# Fitting a Minibinder to a Prevent-Host-Death Protein

The starting design is a 64-residue, three-helix minibinder that rests its first two helices against the target, a prevent-host-death protein from Actinomycetes.

Target sequence: MAVHYDSYTDARAHLKDLLDAAERGRVATVRRDARTTAVVDRERLRYFLTSVCHSKAEVVAEAGGWSVFIPGLPLAADGATFDEAVDEMVDALREYADDWQDHLLDAPNHANNWGLVQLIVLSDDDQLREWLIGAGR

Starting design: MITKSERRMLERLMRAADRLMKSGRGGPSIAREIIEDAAELIAKMDDPGEYEYYRERLNRVRAQ

Computed backbone of the complex, before any changes:
Amino acid sequence: MAVHYDSYTDARAHLKDLLDAAERGRVATVRRDARTTAVVDRERLRYFLTSVCHSKAEVVAEAGGWSVFIPGLPLAADGATFDEAVDEMVDALREYADDWQDHLLDAPNHANNWGLVQLIVLSDDDQLREWLIGAGR
Amino acid sequence: MITKSERRMLERLMRAADRLMKSGRGGPSIAREIIEDAAELIAKMDDPGEYEYYRERLNRVRAQ
């Protein structure tokens, strides 16, 4: 059974229990008026997102450097070395996620990218780099 | 209208496309999608001078 709180006041009164349950891997839900919100462990959510949001990044070695691009998104990067190109793509992903949250959230062409954006937001740079390079085989 | 982050994205797209167009292998075919993405961002520009500047830069990348 999921852990559930019927109101904001109920959740606030039992915040420690709510957070403890989430840390142990349970999903806690809170009803506020007509809406229900879920609280989940950050790392478990991130890991799940990596399993459904596979990196489509393509890396090309070429004379004089490296290029990285993600088909279907306006995301490309380049560098003199592989590591530099990947680091530049991490920066591009961060900027995309920020832009999405600021004004693309409701845009029809970008609404389906929620999962990717959350994966970016929930990942540190090493995790995001690993996601890019170790893309789901 | 184009945002500051979209300008940075455009600059990245143009640099990557330019590098790929100079490749002697499959680079130019990969650059095609990147060039299209760049053109879409350029089309959002409201300032005619800025628009012409980037349009000309992109055309030079294509002409390689």
């Amino acid at each position: 059974m999921a852990v559930h709180y019927d109101s904001y006041t109920d959740a606030r009164a039992h915040l420690k229990d709510l957070l403890d349950a989430a840390e142990r891997g349970r999903v806690a839900t809170v009803r506020r008026d007509a809406r229900t919100t879920a609280v989940v462990d950050r790392e478990r959510l991130r890991y799940f997102l990596t399993s459904v949001c596979h990196s489509k990044a393509e890396v090309v070695a070429e004379a004089g450097g490296w290029s990285v691009f993600i088909p279907g998104l306006p995301l490309a990067a380049d560098g003199a070395t592989f590591d530099e190109a990947v680091d530049e793509m991490v920066d591009a992903l961060r900027e995309y996620a920020d832009d999405w949250q600021d004004h693309l959230l409701d845009a029809p062409n970008h609404a389906n990218n929620w999962g990717l954006v959350q994966l970016i937001v929930l990942s540190d740079d090493d995790q995001l780099r690993e996601w890019l390079i170790g893309a789901g085989r | 209208m184009i945002t500051k982050s979209e300008r940075r994205m455009l600059e990245r797209l143009m640099r990557a496309a330019d590098r790929l167009m100079k490749s002697g292998r499959g680079g130019p075919s990969i650059a095609r999608e990147i060039i299209e993405d760049a053109a879409e961002l350029i089309a959002k520009m409201d300032d005619p001078g800025e628009y012409e500047y980037y349009r000309e830069r992109l055309n030079r990348v294509r002409a390689q």

On binder helix 1, R8, R12, R15 and R19 form salt bridges with an acidic patch made of target D78, E88 and E95, while binder M9, L13 and L20 supply nonpolar packing. Helix 2 lies over target F69 and the loop from P71 to P74. Every structure here is a prediction, and every outcome is calculated from its interface, not measured. Each trial alters the best design so far, the incumbent.

## Trial 1

Problem: What does A16Q do in helix 1?

Solution: It scores far below the incumbent. Binder A16 grazes target S67, A76, A77 and D78, whereas the glutamine variant cannot be placed reliably. The space is probably too tight for a long polar side chain.

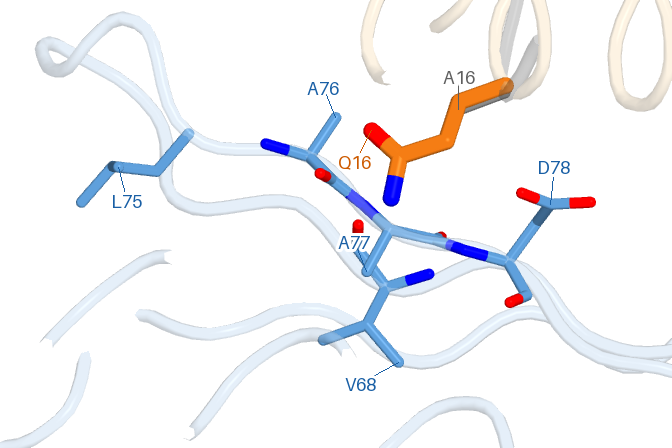
A16Q laid onto the earlier pose, with the old side chain gray, the new one orange and target residues, including A76, A77 and D78, blue. The close-ups each come from a single predicted structure, whose polar contacts are dashed; the text follows the consensus of the predictions, so the two can differ.

## Trial 2

Problem: How do R8E, R12K and D37N fare together?

Solution: The calculation disfavors them. In the incumbent, binder R8 pairs with target E95, R12 with target E88 and E95, and D37 rests on target P74. The variant has no dependable pose. Glutamate facing target E95 could be repelled, but the three changes cannot be separated.

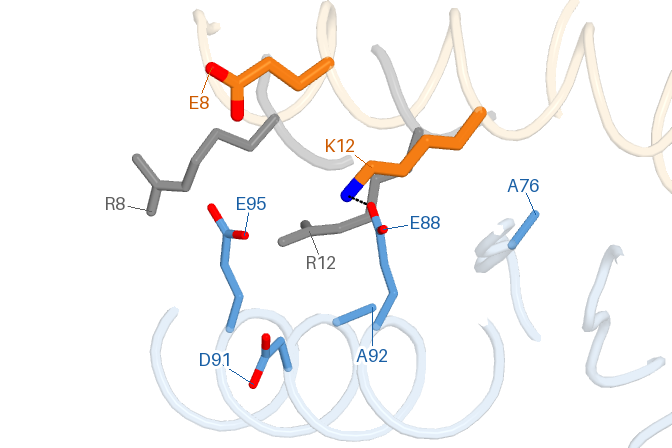
R12K and R8E near target E88, A92 and E95.

## Trial 3

Problem: What follows from L13F, R19L and R25M?

Solution: The design is less likely to bind, by the model, and its placement is uncertain. Binder L13 ordinarily touches target P74, while R19 forms a salt bridge with target D78 and a hydrogen bond to the G64 backbone. Leucine can make neither bond, which is one possible cause. Binder R25, in a loop, has no lasting contact to lose.

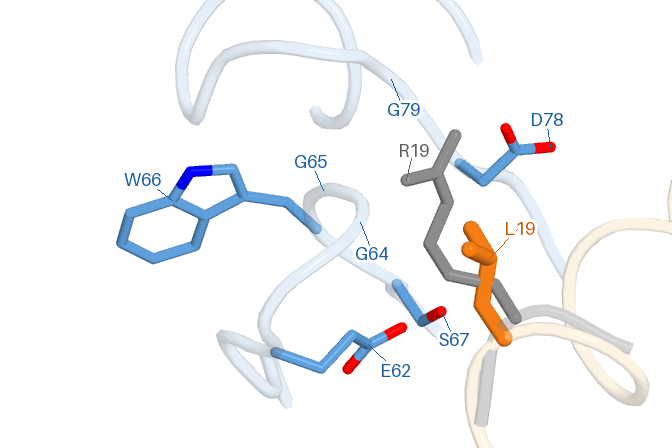
R19L beside target E62, G64 and D78.

## Trial 4

Problem: What happens with A16K?

Solution: It is far inferior by the score. The binder's alanine lies lightly against target S67 and A76 to D78; with lysine, no trustworthy pose emerges. Although target D78 offers an opposite charge, lack of room seems to matter more.

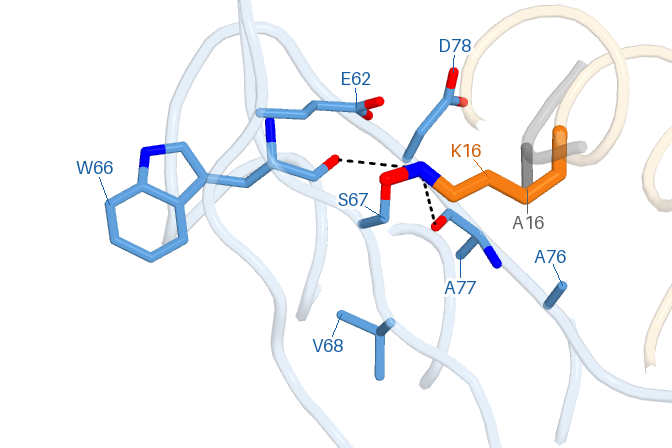
A16K among target S67, A76, A77 and D78.

## Trial 5

Problem: What does the charge reversal D37K do in helix 2?

Solution: The modelled interface improves, and this design becomes the incumbent. Binder D37 meets only target P74, whereas K37 lies along G72, L73 and P74. Longer reach probably helps, as may removing a negative charge near an acidic target. Elsewhere, binder T3 and S5 settle against target D99, though S5 loses its hydrogen bond there.

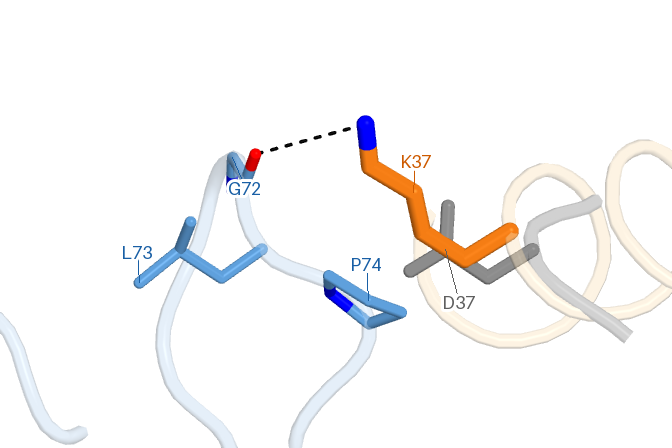
D37K beside target G72, L73 and P74.

## Trial 6

Problem: How does A16V compare?

Solution: It scores above the incumbent and is carried forward. The binder's alanine only brushes the target strand, but valine sits firmly on A76, A77 and D78, while binder R12 loses its packing against target E88. A compact, branched side chain apparently fills a gap too shallow for glutamine or lysine.

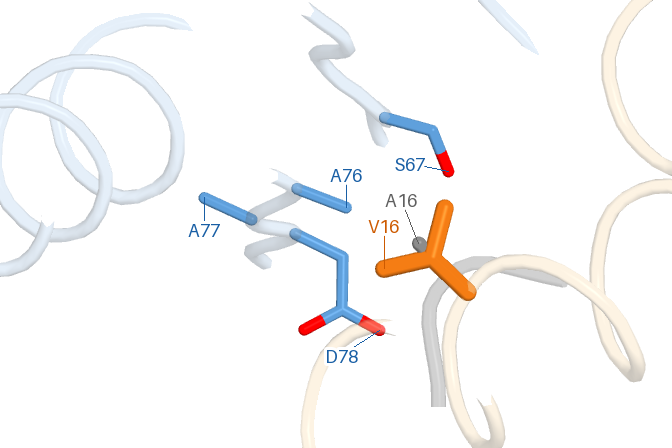
A16V with target S67, A76, A77 and D78.

## Trial 7

Problem: What comes of T3N, R19T and K37V?

Solution: The modelled interface deteriorates. Binder R19, here bonded to target E62 and the G64 backbone, becomes a threonine that merely skims target S67. Binder V37 keeps target P74 but gives up G72 and L73. Binder N3 retains a hydrogen bond to target D99 and adds one to H103. The two shortened side chains are plausible causes, though neither is tested alone.

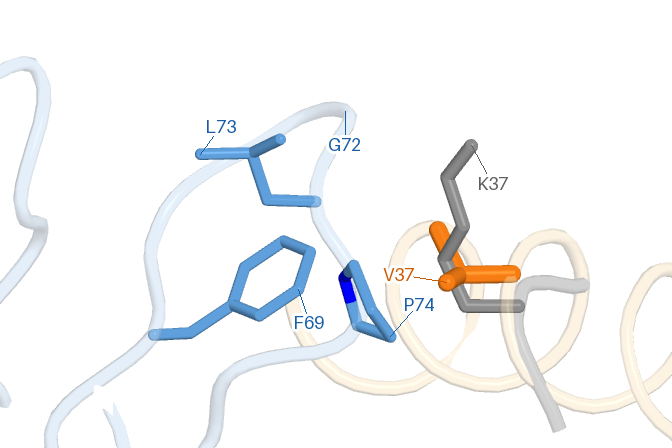
K37V near target G72, L73 and P74.

## Trial 8

Problem: Where do V16M, I30N and I34F leave the design?

Solution: It is much less likely to bind, by the model. In the incumbent, binder V16 fits against target A76 to D78, I34 leans on target F69, and I30 grazes target E58, V60 and F69. The variant finds no reliable placement. Crowding by methionine would agree with the other long residues at position 16, but the helix 2 changes may contribute.

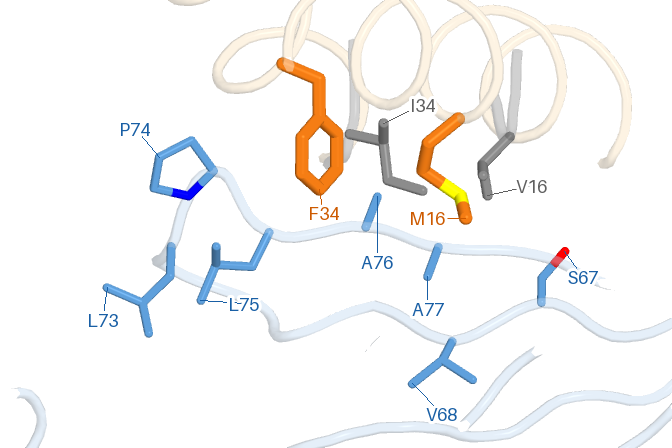
V16M and I34F near target S67, P74, A76 and A77.

## Trial 9

Problem: What is the effect of S5T, early in helix 1?

Solution: It scores about level with the incumbent, which stays. Binder S5 touches target D99; threonine, with its extra methyl group, also reaches E95. An added contact need not bring a computed gain.

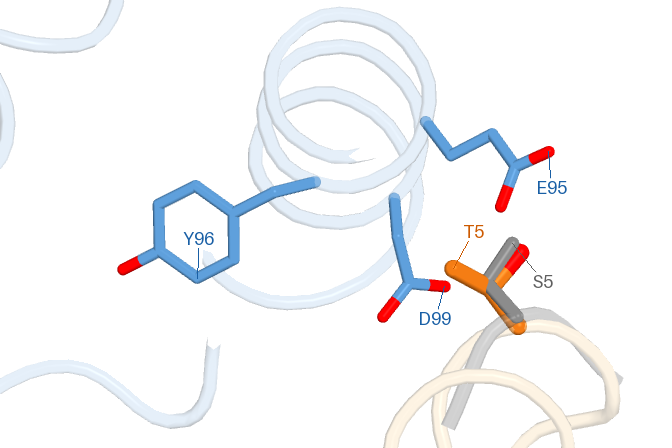
S5T beside target E95, Y96 and D99.

## Trial 10

Problem: How does the model judge M21I, K37Y and V61I?

Solution: It has no clear preference, so the changes are not kept. Binder Y37, like lysine, hydrogen-bonds to the target G72 backbone and covers L73 and P74, and it adds a backbone bond to L73. Binder positions 21 and 61 stay off the interface, while contacts around target D99 rearrange. Reach and hydrogen bonding may matter more than positive charge at position 37.

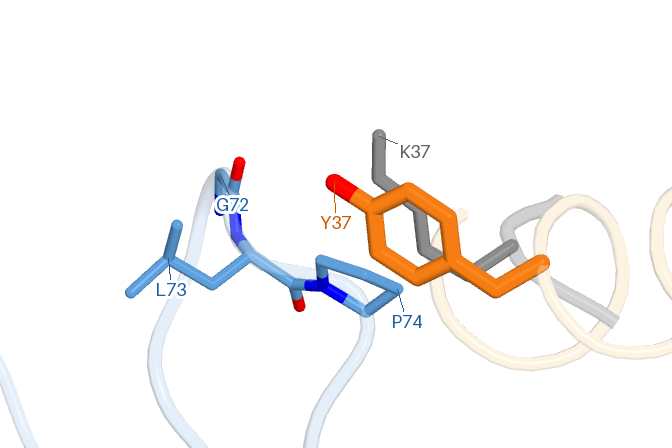
K37Y with target G72, L73 and P74.

## Trial 11

Problem: What does R25A do in the loop after helix 1?

Solution: The modelled interface is about as good, and the incumbent stands. Neither arginine nor alanine at this binder position holds a steady contact with the target.

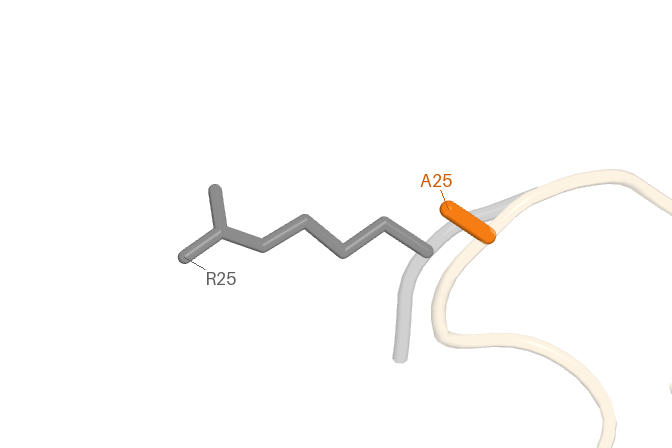
R25A, with no target residue close enough to draw.

## Trial 12

Problem: What results from S5T, G27S and I30M?

Solution: The calculation favors them, and all three enter the incumbent. Binder M30 presses on target E58, V60 and F69, which isoleucine only grazes. Binder S27 newly brushes target E58, and T5 adds target E95. Elsewhere, binder M9, R12 and R25 gain packing on target L75, A76 and E62 respectively, while binder L20 leaves target S67. Since S5T alone is neutral, methionine's reach is an attractive explanation, but it is not isolated.

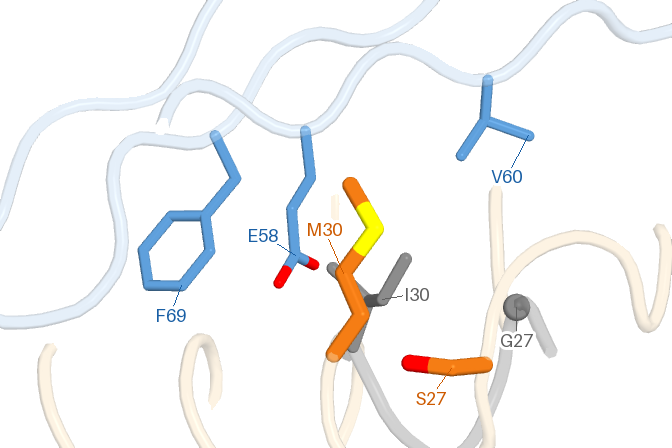
I30M and G27S near target E58, V60 and F69.

## Trial 13

Problem: What does L13F do by itself?

Solution: The modelled interface deteriorates sharply. Binder L13 touches target P74, and phenylalanine extends to L75 and A76 as well. However, binder M9 loses target P74, and binder T3 loses its hold on target D99. The ring may be nudging the early part of helix 1 out of place.

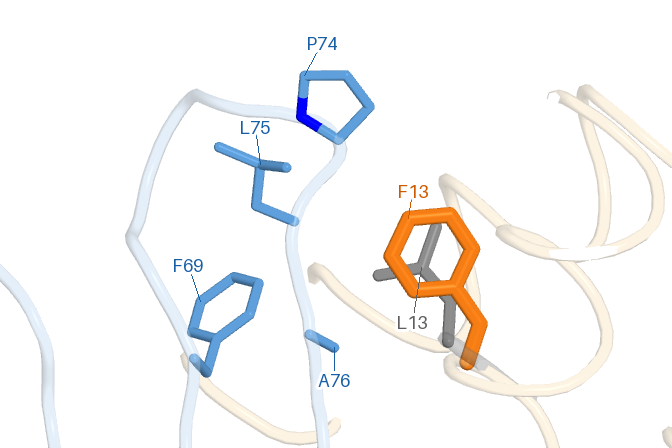
L13F among target F69, P74, L75 and A76.

## Trial 14

Problem: How does R25A fare in the present incumbent?

Solution: The two designs score about the same, and arginine stays. Binder R25 now hydrogen-bonds to the target A61 backbone and lies against E62, whereas alanine only skims V60 to E62. The lost contacts do not explain the tie; perhaps they are worth little.

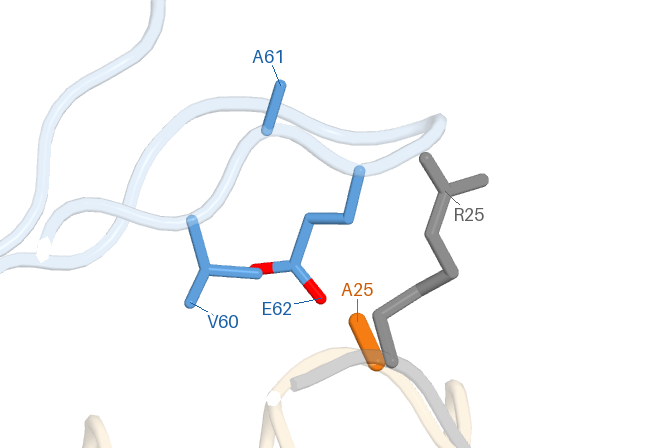
R25A beside target V60, A61 and E62.

## Trial 15

Problem: What about K44A in helix 2?

Solution: Binding is about equally likely, by the model, and the change is not adopted. Binder position 44 makes no persistent target contact with either side chain.

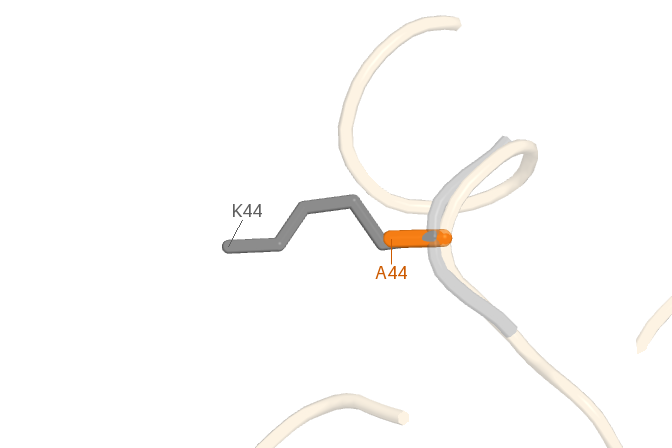
K44A, with no target residue near enough to show.

## Trial 16

Problem: What do S27V, R32Q and R55Q do together?

Solution: The variant is inferior by the score. Binder position 27 loses its faint touch on target E58, while binder positions 32 and 55, in helices 2 and 3, have no steady contact before or after. The contacts offer little explanation.

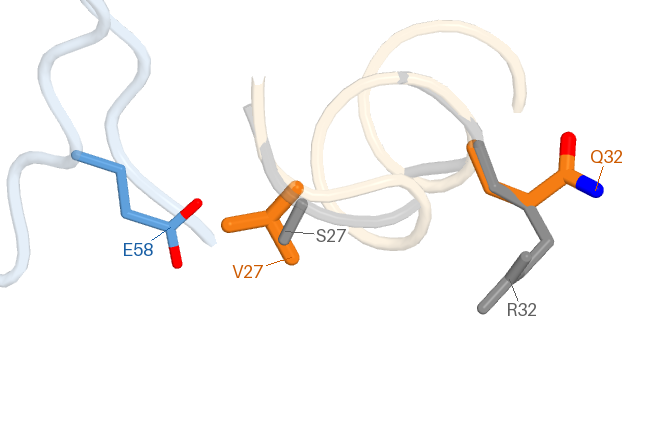
S27V and R32Q, shown with target E58.

## Trial 17

Problem: How does the design respond to M21V in helix 1?

Solution: The calculation is essentially indifferent, so methionine remains. Neither side chain at this binder position engages the target consistently.

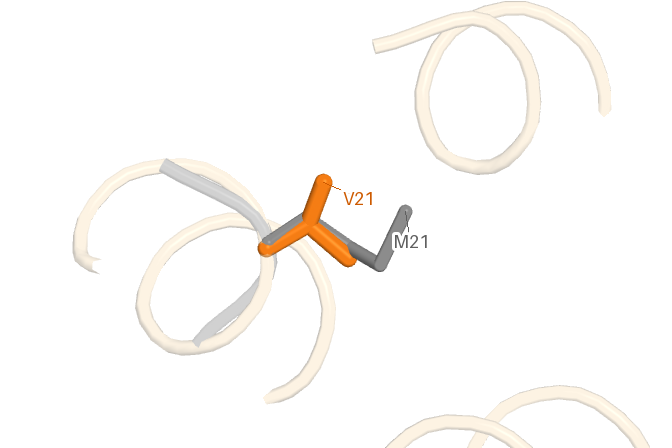
M21V, with no target residue within drawing range.

## Trial 18

Problem: What follows from M30G in helix 2?

Solution: It scores below the incumbent. Binder M30 covers target E58, V60 and F69, but glycine scarcely reaches F69. Binder M9 also loses target L75, and binder E33 loses target F69. Side-chain packing here appears to matter, although glycine may also loosen the helix.

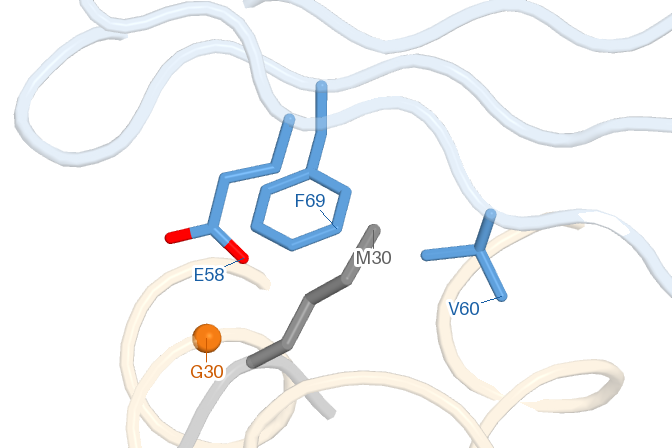
M30G beside target E58, V60 and F69.

## The final design and what the target wants

The best design comes from trial 12 and carries S5T, A16V, G27S, I30M and D37K. It scores far above the start, and its interface is predicted with confidence.

Final design: MITKTERRMLERLMRVADRLMKSGRGSPSMAREIIEKAAELIAKMDDPGEYEYYRERLNRVRAQ

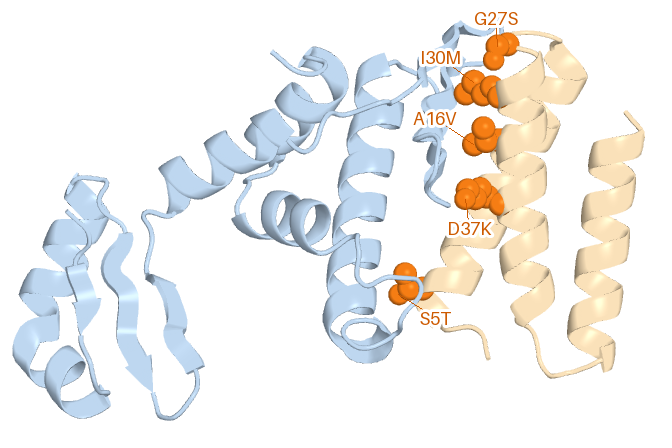
The whole final complex, with the target pale blue, the binder pale orange and side chains that differ from the start as orange spheres.

The predictions favor a closely fitted nonpolar center: valine at binder position 16 against target A76 to D78, leucine at 13 against target P74, and a long hydrophobic residue such as methionine at 30, joining binder I34 over target F69. At binder position 37 they favor a side chain that can span target G72 to P74 and hydrogen-bond to its backbone. Lysine serves, and tyrosine appears tolerated.

Around that center, the favored designs keep binder R8, R12, R15 and R19 facing the target's acidic D78, E88 and E95, though the support comes only from contacts and combined changes. Binder positions 5, 21, 25 and 44 accept the substitutions tried. The calculation disfavors glycine at 30 and, most strongly, long side chains at 16 and phenylalanine at 13.